# Design review: a helical minibinder against a plant glutaredoxin domain

The binder covers a largely helical surface on a glutaredoxin domain-containing protein from land plants (Embryophyta). Two stretches of the target meet there, presenting aliphatic side chains and methionines bordered by histidines and charged groups. The binder, a 73-residue miniprotein, lays two helices across them.

Target sequence: MLSQRAQPLGPIQKTQPPEMVASGNIGKMVSENSVLVLGRRACCMCHVVKKLLLGLGVNPTVCELEEGAEAEEAEQALGRMGGGTQLPAVFIGGRLVGGLDRLMAAHISGELVPILKQAGALWL

Starting binder sequence: SSDKKEALKRKLEESYNQMLELLKRLYEEFVAALEDDDEEDEDSDEAVEEIEARVADLKEKMKDAMEDFLEEV

Modelled complex:
């Protein structure tokens, strides 16, 4: 019943995938990156967030979370921080800005660029 | 296959429409706030123009993201 794949031809080693952070160390990633985006794998809204920030001259750090326990733990941690619990979640300067709705609102209001500059994510 | 790609395309169109509804709601809220502010009598035409430009920028980025996402899948 459980069919074990024969060793795949090609992949040499897969000890730690670089695109995915399996650890629950969200706080460390937030403190280490001026702009961090947490999102689910294959998330269209994450692409919009990234496009908006890139258009302003910011290349965010994107952390893609696996569905299930990893995403649920992230949502619970976000709820404890007092913001919404939605993914994607955007952190700027170590502070939770919110999801796509909050980021769009900040951009429309003209507050997004000042927030990015205050966090040191944009050159003056 | 063609069926899987069509189902993914529908999900993406639905997500895109949800983001457009969000953007429309935000636009209406910001414009309404300008019209209700009796004490800050700044030139509301300039403020509306800035809001519209930023909404247009977001729409363009949403479209580009959707096109890029479709190419990756």

One target stretch runs from A42 to L56, the other from L100 to G110. The binder's first helix lies mainly against the latter, while its second spans both. All structures and binding effects described here are computed, not measured. Each mutant is built from, and compared with, the incumbent, meaning the best design so far.

## The surface from target D101 to G110

It seems from the prediction that the R54H mutant binds the target far less strongly than the incumbent. On the binder's second helix, R54 lies against target H107 and I108 and hydrogen-bonds to the I108 backbone. The mutant has no reliable pose, but histidine is plausibly too short to reach that backbone.

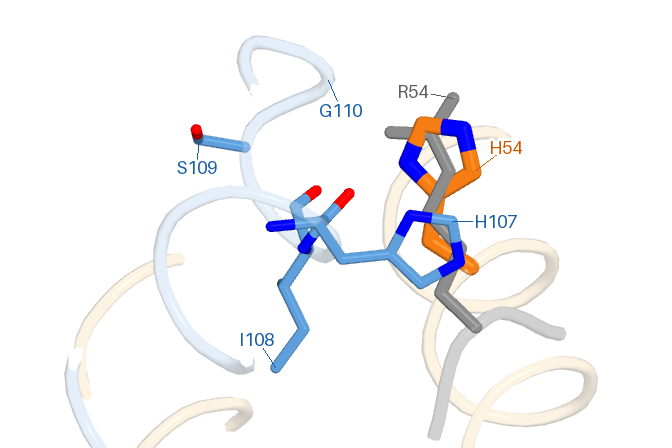
R54H is shown beside target H107, I108, S109 and G110, with the old side chain gray, the new one orange and target residues blue. Throughout, dashed lines are the polar contacts of just the one model drawn; the description keeps to bonds found in a majority of the models.

Following L22M, A65V and M66E, the complex is predicted to be less stable. In the incumbent, binder L22 rests on target D101 and M104, A65 on H47 and V48, and M66 on C44. Glutamate puts a charge where methionine made a nonpolar contact, which may be costly, but with no dependable pose the loss cannot be assigned to one replacement.

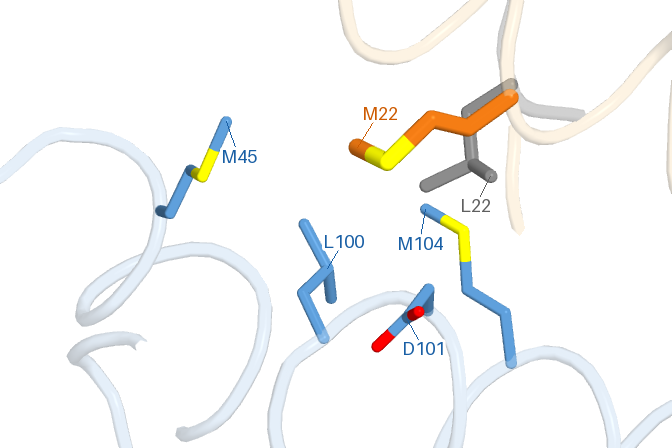
L22M is shown with target M45, L100, D101 and M104, the mutant laid onto the earlier design's pose.

Introduced together, L23Y, R54Q and D64Q give a predicted affinity that is severely compromised. Binder L23 only grazes target M104 and I108, as D64 does target K51. The mutant cannot be placed with confidence. Losing the arginine is the likeliest cause, since glutamine offers hydrogen bonding with less reach and no charge.

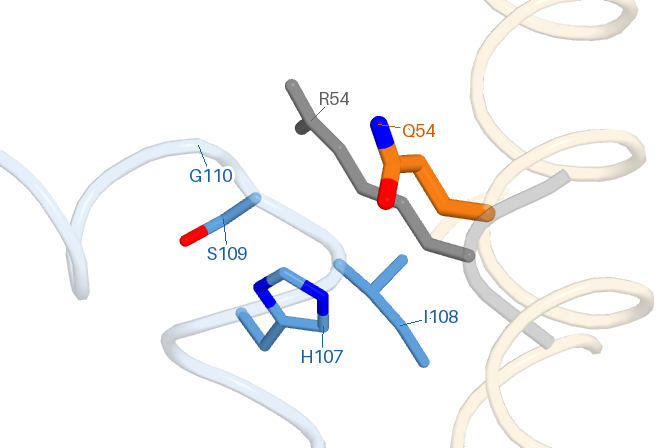
R54Q is shown with target H107, I108, S109 and G110.

Here L22F, L26K and I51V are examined. Predicted binding is essentially unaffected. Binder F22 keeps target D101 and M104 and adds A105. K26 retains only A105, giving up M104 and I108, and V51 scarcely reaches I108. Elsewhere in the binder, L23 settles onto target M104 and I108 and M19 trades V48 for M104, while F30 loses A105 and I108. Gains and losses may cancel, and the incumbent stays.

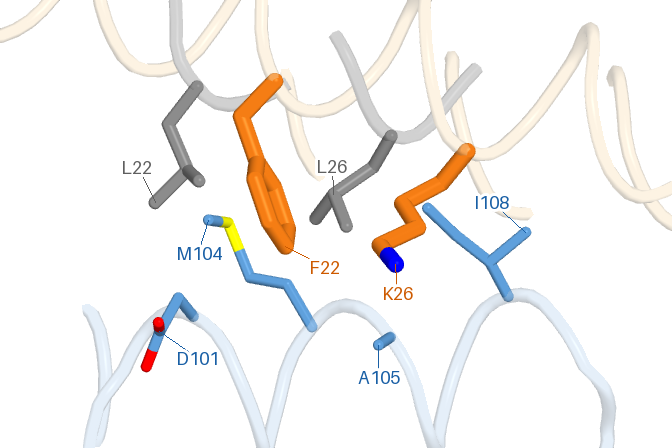
L22F and L26K are shown with target D101, M104, A105 and I108.

The mutant carrying R54H, D64A and F69W seems, in the model, to bind far less strongly than the incumbent. Binder F69 normally sits against target A42, C43 and H47, but no trustworthy pose shows where tryptophan goes. R54H alone already brings a large predicted loss, so little is learned about its companions.

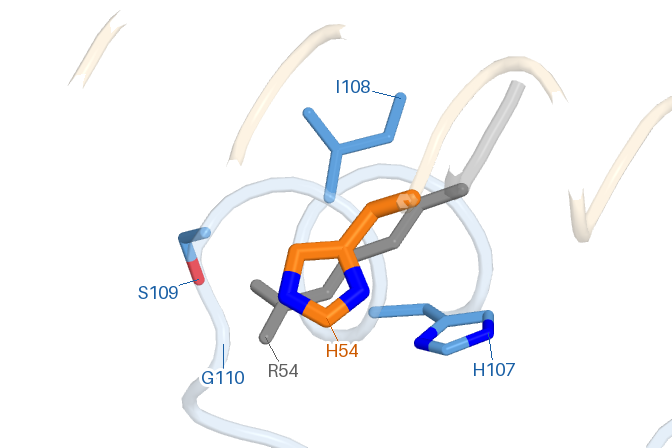
R54H is shown with target H107, I108, S109 and G110.

Following L22P, the computed complex is far less stable. Leucine meets target D101 and M104 from within the binder's first helix. Proline lacks the backbone NH that a helix needs, so it probably distorts the scaffold as well as shortening the side chain. No reliable pose is available to confirm this.

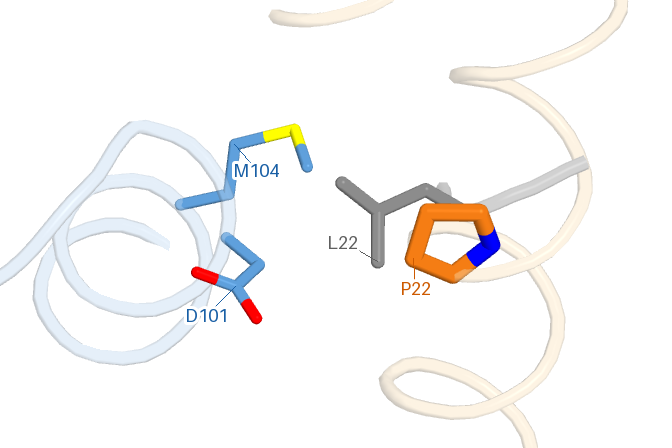
L22P is shown with target D101 and M104.

Introduced into the binder, R54A, L58Y and M62V give a sharply reduced predicted affinity. Binder L58 bridges the two target stretches through L52, M104, H107 and I108, and M62 does so through V48 and M104. Tyrosine could crowd this center and valine could leave a gap. However, the pose is uncertain, and removing R54 might suffice to explain the result.

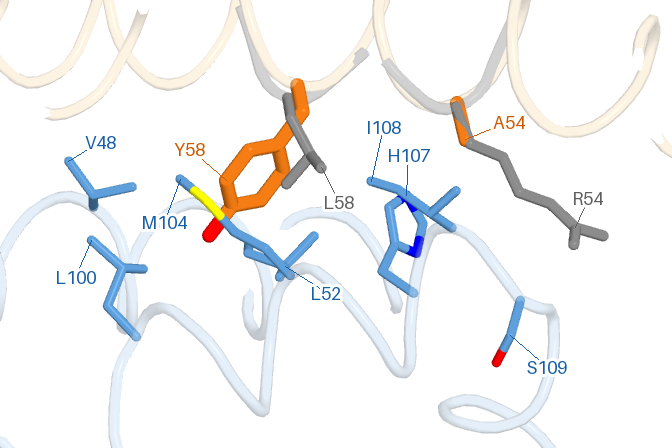
L58Y and R54A are shown with target V48, L52, L100, M104, H107, I108 and S109, the mutant laid onto the earlier design's pose.

## The target helix from K51 to L56

Here K61V is examined. Predicted binding is enhanced by it. Valine lies against target K51 and L52 just as lysine did, so the benefit may come from removing a positive charge beside K51 while keeping a nonpolar surface for L52. Binder A65 also gains target K51, and R54 hydrogen-bonds to the backbone of target H107. This mutant becomes the incumbent.

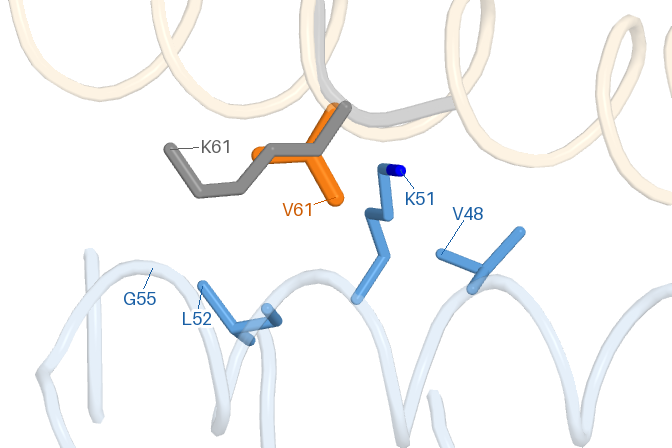
K61V is shown with target V48, K51, L52 and G55.

It seems that the D57M mutant binds about as strongly as the incumbent in the prediction. Aspartate hydrogen-bonds to target H107, whereas methionine lies against target G55 and L56. Binder R54 meanwhile shifts its hydrogen bond from the H107 backbone to that of I108. Nonpolar packing appears to repay the lost polar contact and no more, and the replacement is not kept.

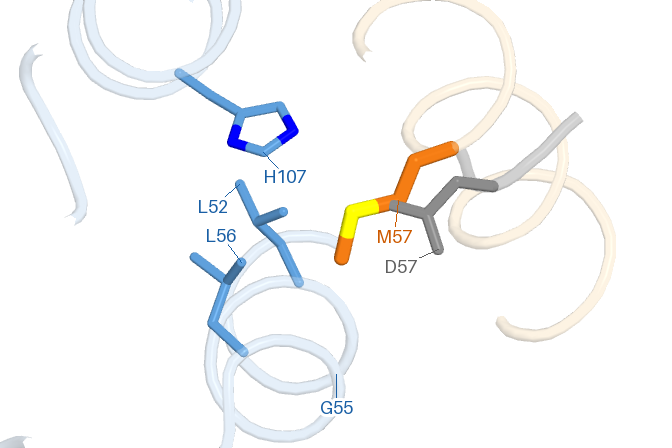
D57M is shown with target L52, G55, L56 and H107.

## Around target I108 and across to H47

Following L26H, R54K and A65R, the modelled complex is far less stable and has no dependable pose. Binder L26 had covered target M104, A105 and I108, and A65 had faced H47, V48 and K51. An arginine near K51 may be repelled. Lysine at binder position 54 keeps the charge but lacks arginine's flat, multi-donor tip, which may matter, although this mutant cannot separate the effects.

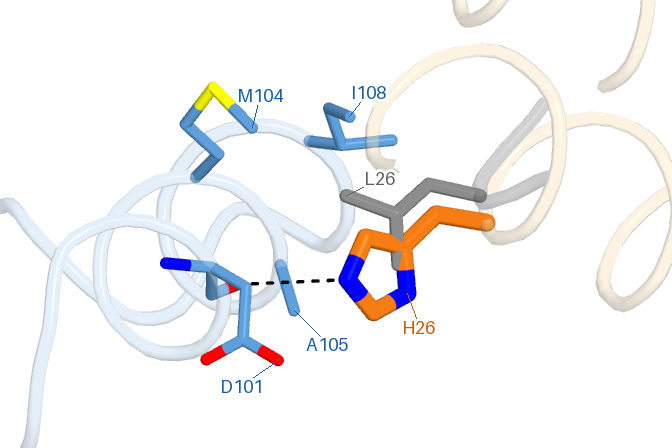
L26H is shown with target D101, M104, A105 and I108.

Introduced into the binder, I51A gives an improved predicted affinity. Isoleucine presses on target I108, which alanine hardly touches. Binder L23 now reaches I108, L26 moves from I108 to D101, and R54 gains a hydrogen bond to the I108 backbone. Binder M19 loses target M45, and L22 loses M104. The smaller side chain may let its neighbors settle, and alanine also favors helices, but the contacts offer no single explanation. I51A joins K61V in the incumbent.

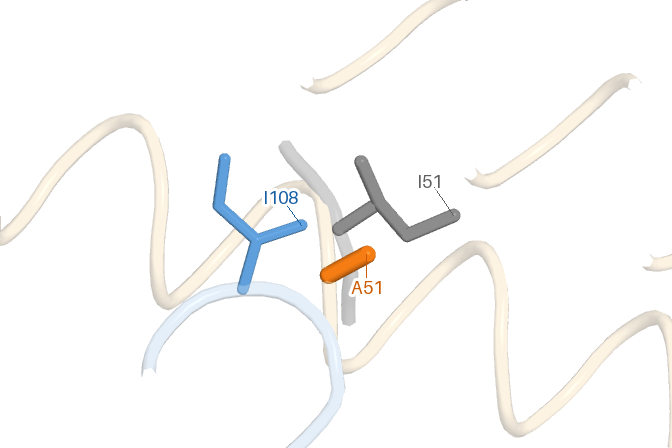
I51A is shown with target I108.

## The patch from target C44 to L56

Here L22D, A65Y and M66V are examined. Predicted binding is diminished. Binder Y65 adds target C44 to H47, V48 and K51, but V66 makes no lasting contact. D22 loses target D101, plausibly through like-charge repulsion, and only brushes M104. Binder L23 gains target M104, yet L12 loses C44, F69 loses A42, and D57 loses its hydrogen bond to H107. Tyrosine's wider reach does not rescue this combination.

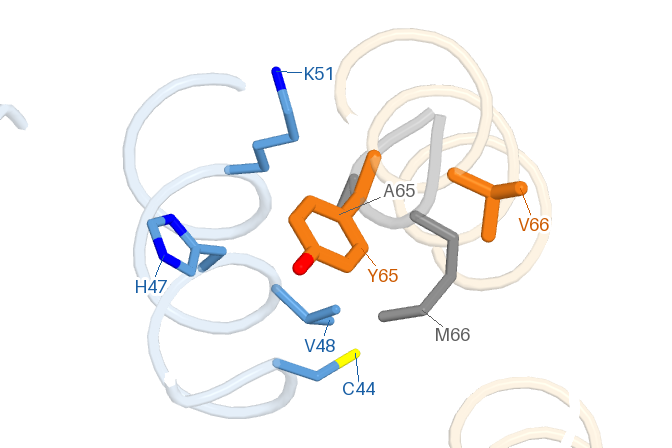
A65Y and M66V are shown with target C44, H47, V48 and K51.

The mutant combining D57M, A65V and F69M seems, by computation, to bind more strongly than the incumbent. Binder M57 trades the hydrogen bond to target H107 for packing on L52, G55 and L56. V65 keeps target H47, V48 and K51, while M69 keeps C44 and H47 but releases A42 and C43. Binder M19 regains target M45, L22 regains M104 and V61 adds V48, though L12 and M66 leave C44.

A more continuous nonpolar face along this target helix may explain the gain. No replacement earns the credit alone, since D57M was neutral in an earlier background and A65V appeared in a mutant that ranked lower. All three are carried forward.

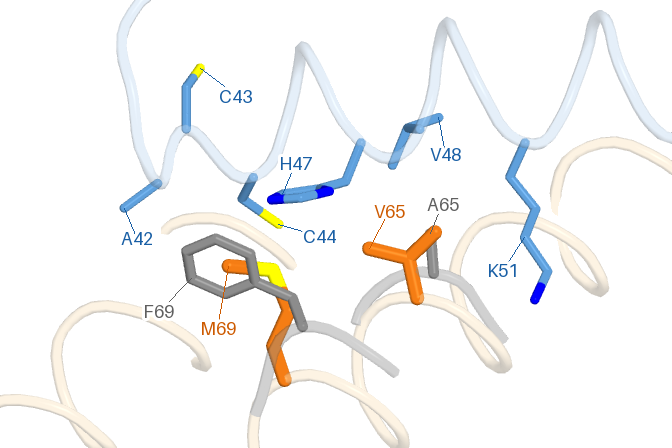
F69M and A65V are shown with target A42, C43, C44, H47, V48 and K51.

## The rims at target S109 and L52

Following F30Y, the complex is predicted to be about equally stable. On the binder's first helix, either ring rests against target I108 and S109. The added hydroxyl finds no evident partner, and phenylalanine stays.

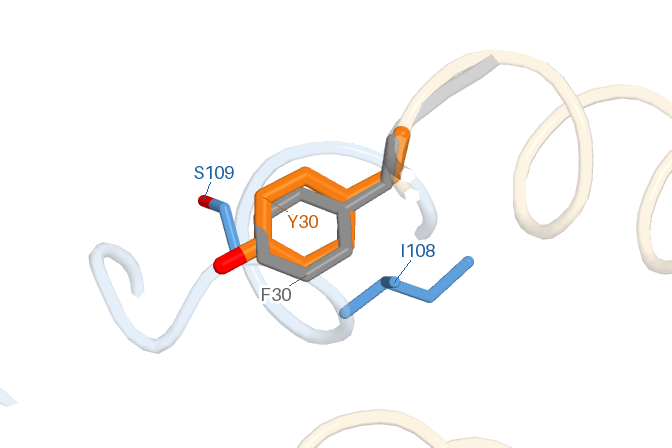
F30Y is shown with target I108 and S109.

Introduced into the binder, V61I gives a predicted affinity that is roughly conserved. Isoleucine meets target V48, K51 and L52 as valine does, while binder M57 loses L52. The extra carbon may merely take over surface that was already covered, and valine is retained.

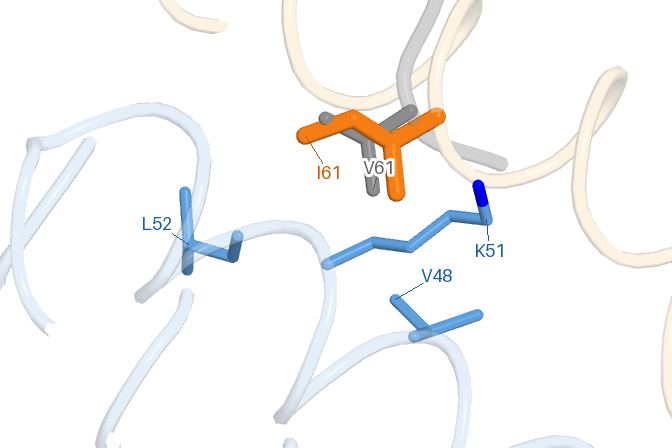
V61I is shown with target V48, K51 and L52.

## Either side of target H107

Here R54D is examined. Predicted binding is greatly diminished by it. The incumbent's arginine lies along target H107, I108 and G110 and hydrogen-bonds to the I108 backbone, whereas aspartate touches only H107. Binder L23 also loses target I108, and V61 loses L52. The end of a helix exposes backbone carbonyls, which probably welcome a long, positive donor and disfavor a short acid.

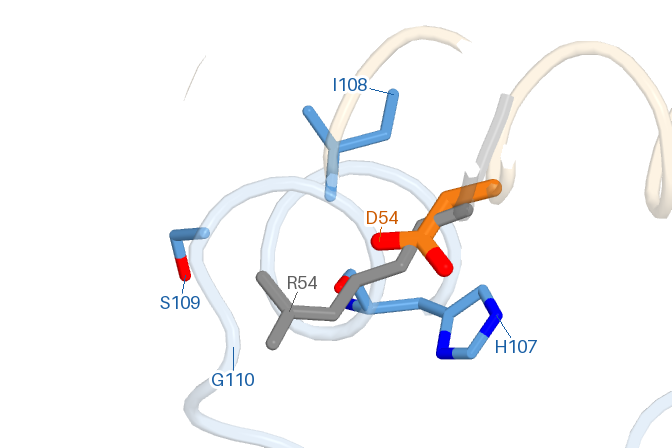
R54D is shown with target H107, I108, S109 and G110.

It seems from the model that the mutant with Y27V, M57T and M69G binds less strongly than the incumbent. Binder position 27 only skims target I108 with either side chain. T57 abandons target L52, G55 and L56 and just brushes H107, while G69 gives up C44 and H47. Binder L22 gains target L100, but L23 loses I108. Lost packing, perhaps compounded by glycine loosening the helix, is the likely cause, and the incumbent stands.

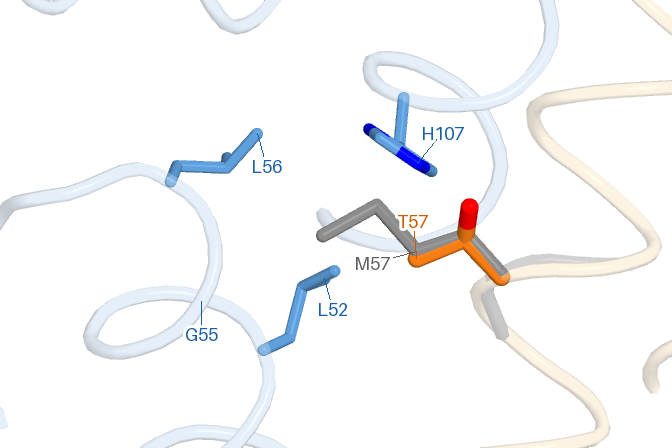
M57T is shown with target L52, G55, L56 and H107.

## The resulting complex

The best design overall carries I51A, D57M, K61V, A65V and F69M. It is predicted to bind far better than the starting design, and its interface is modelled with confidence.

Final binder sequence: SSDKKEALKRKLEESYNQMLELLKRLYEEFVAALEDDDEEDEDSDEAVEEAEARVAMLKEVMKDVMEDMLEEV

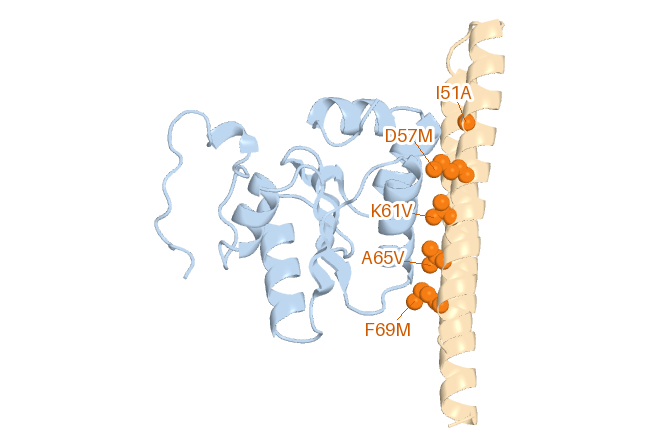
The whole final complex is shown with the target pale blue, the binder pale orange and the side chains that differ from the start as orange spheres.

## What this target wants from a binder

The predictions favor arginine at binder position 54, hydrogen-bonded to the target backbone at H107 or I108. Every mutant lacking it fares far worse, including the single replacements with histidine and aspartate.

They also favor a nonpolar center. Binder L58 and M62 bridge the two target stretches, with M19, L22, L23, L26, F30 and V55 completing the cover over V48, M104 and I108 and their neighbors. Several of these are never varied, or never alone, so their support is mainly structural. Position 30 accepts either phenylalanine or tyrosine, and position 51 does better with alanine than isoleucine.

Along the target helix from C44 to L56, the models prefer valine or isoleucine at binder position 61, with M57, V65 and M69 favored as a group. Binder D68 keeps a salt bridge to target K51, although its value is untested.

The clearest things to avoid are replacing R54, putting proline at position 22 and leaving lysine at position 61. With less certainty, because the evidence comes from combined replacements, the predictions also argue against an acid facing target D101, arginine at binder position 65, and cutting back the side chains at binder positions 57 and 69.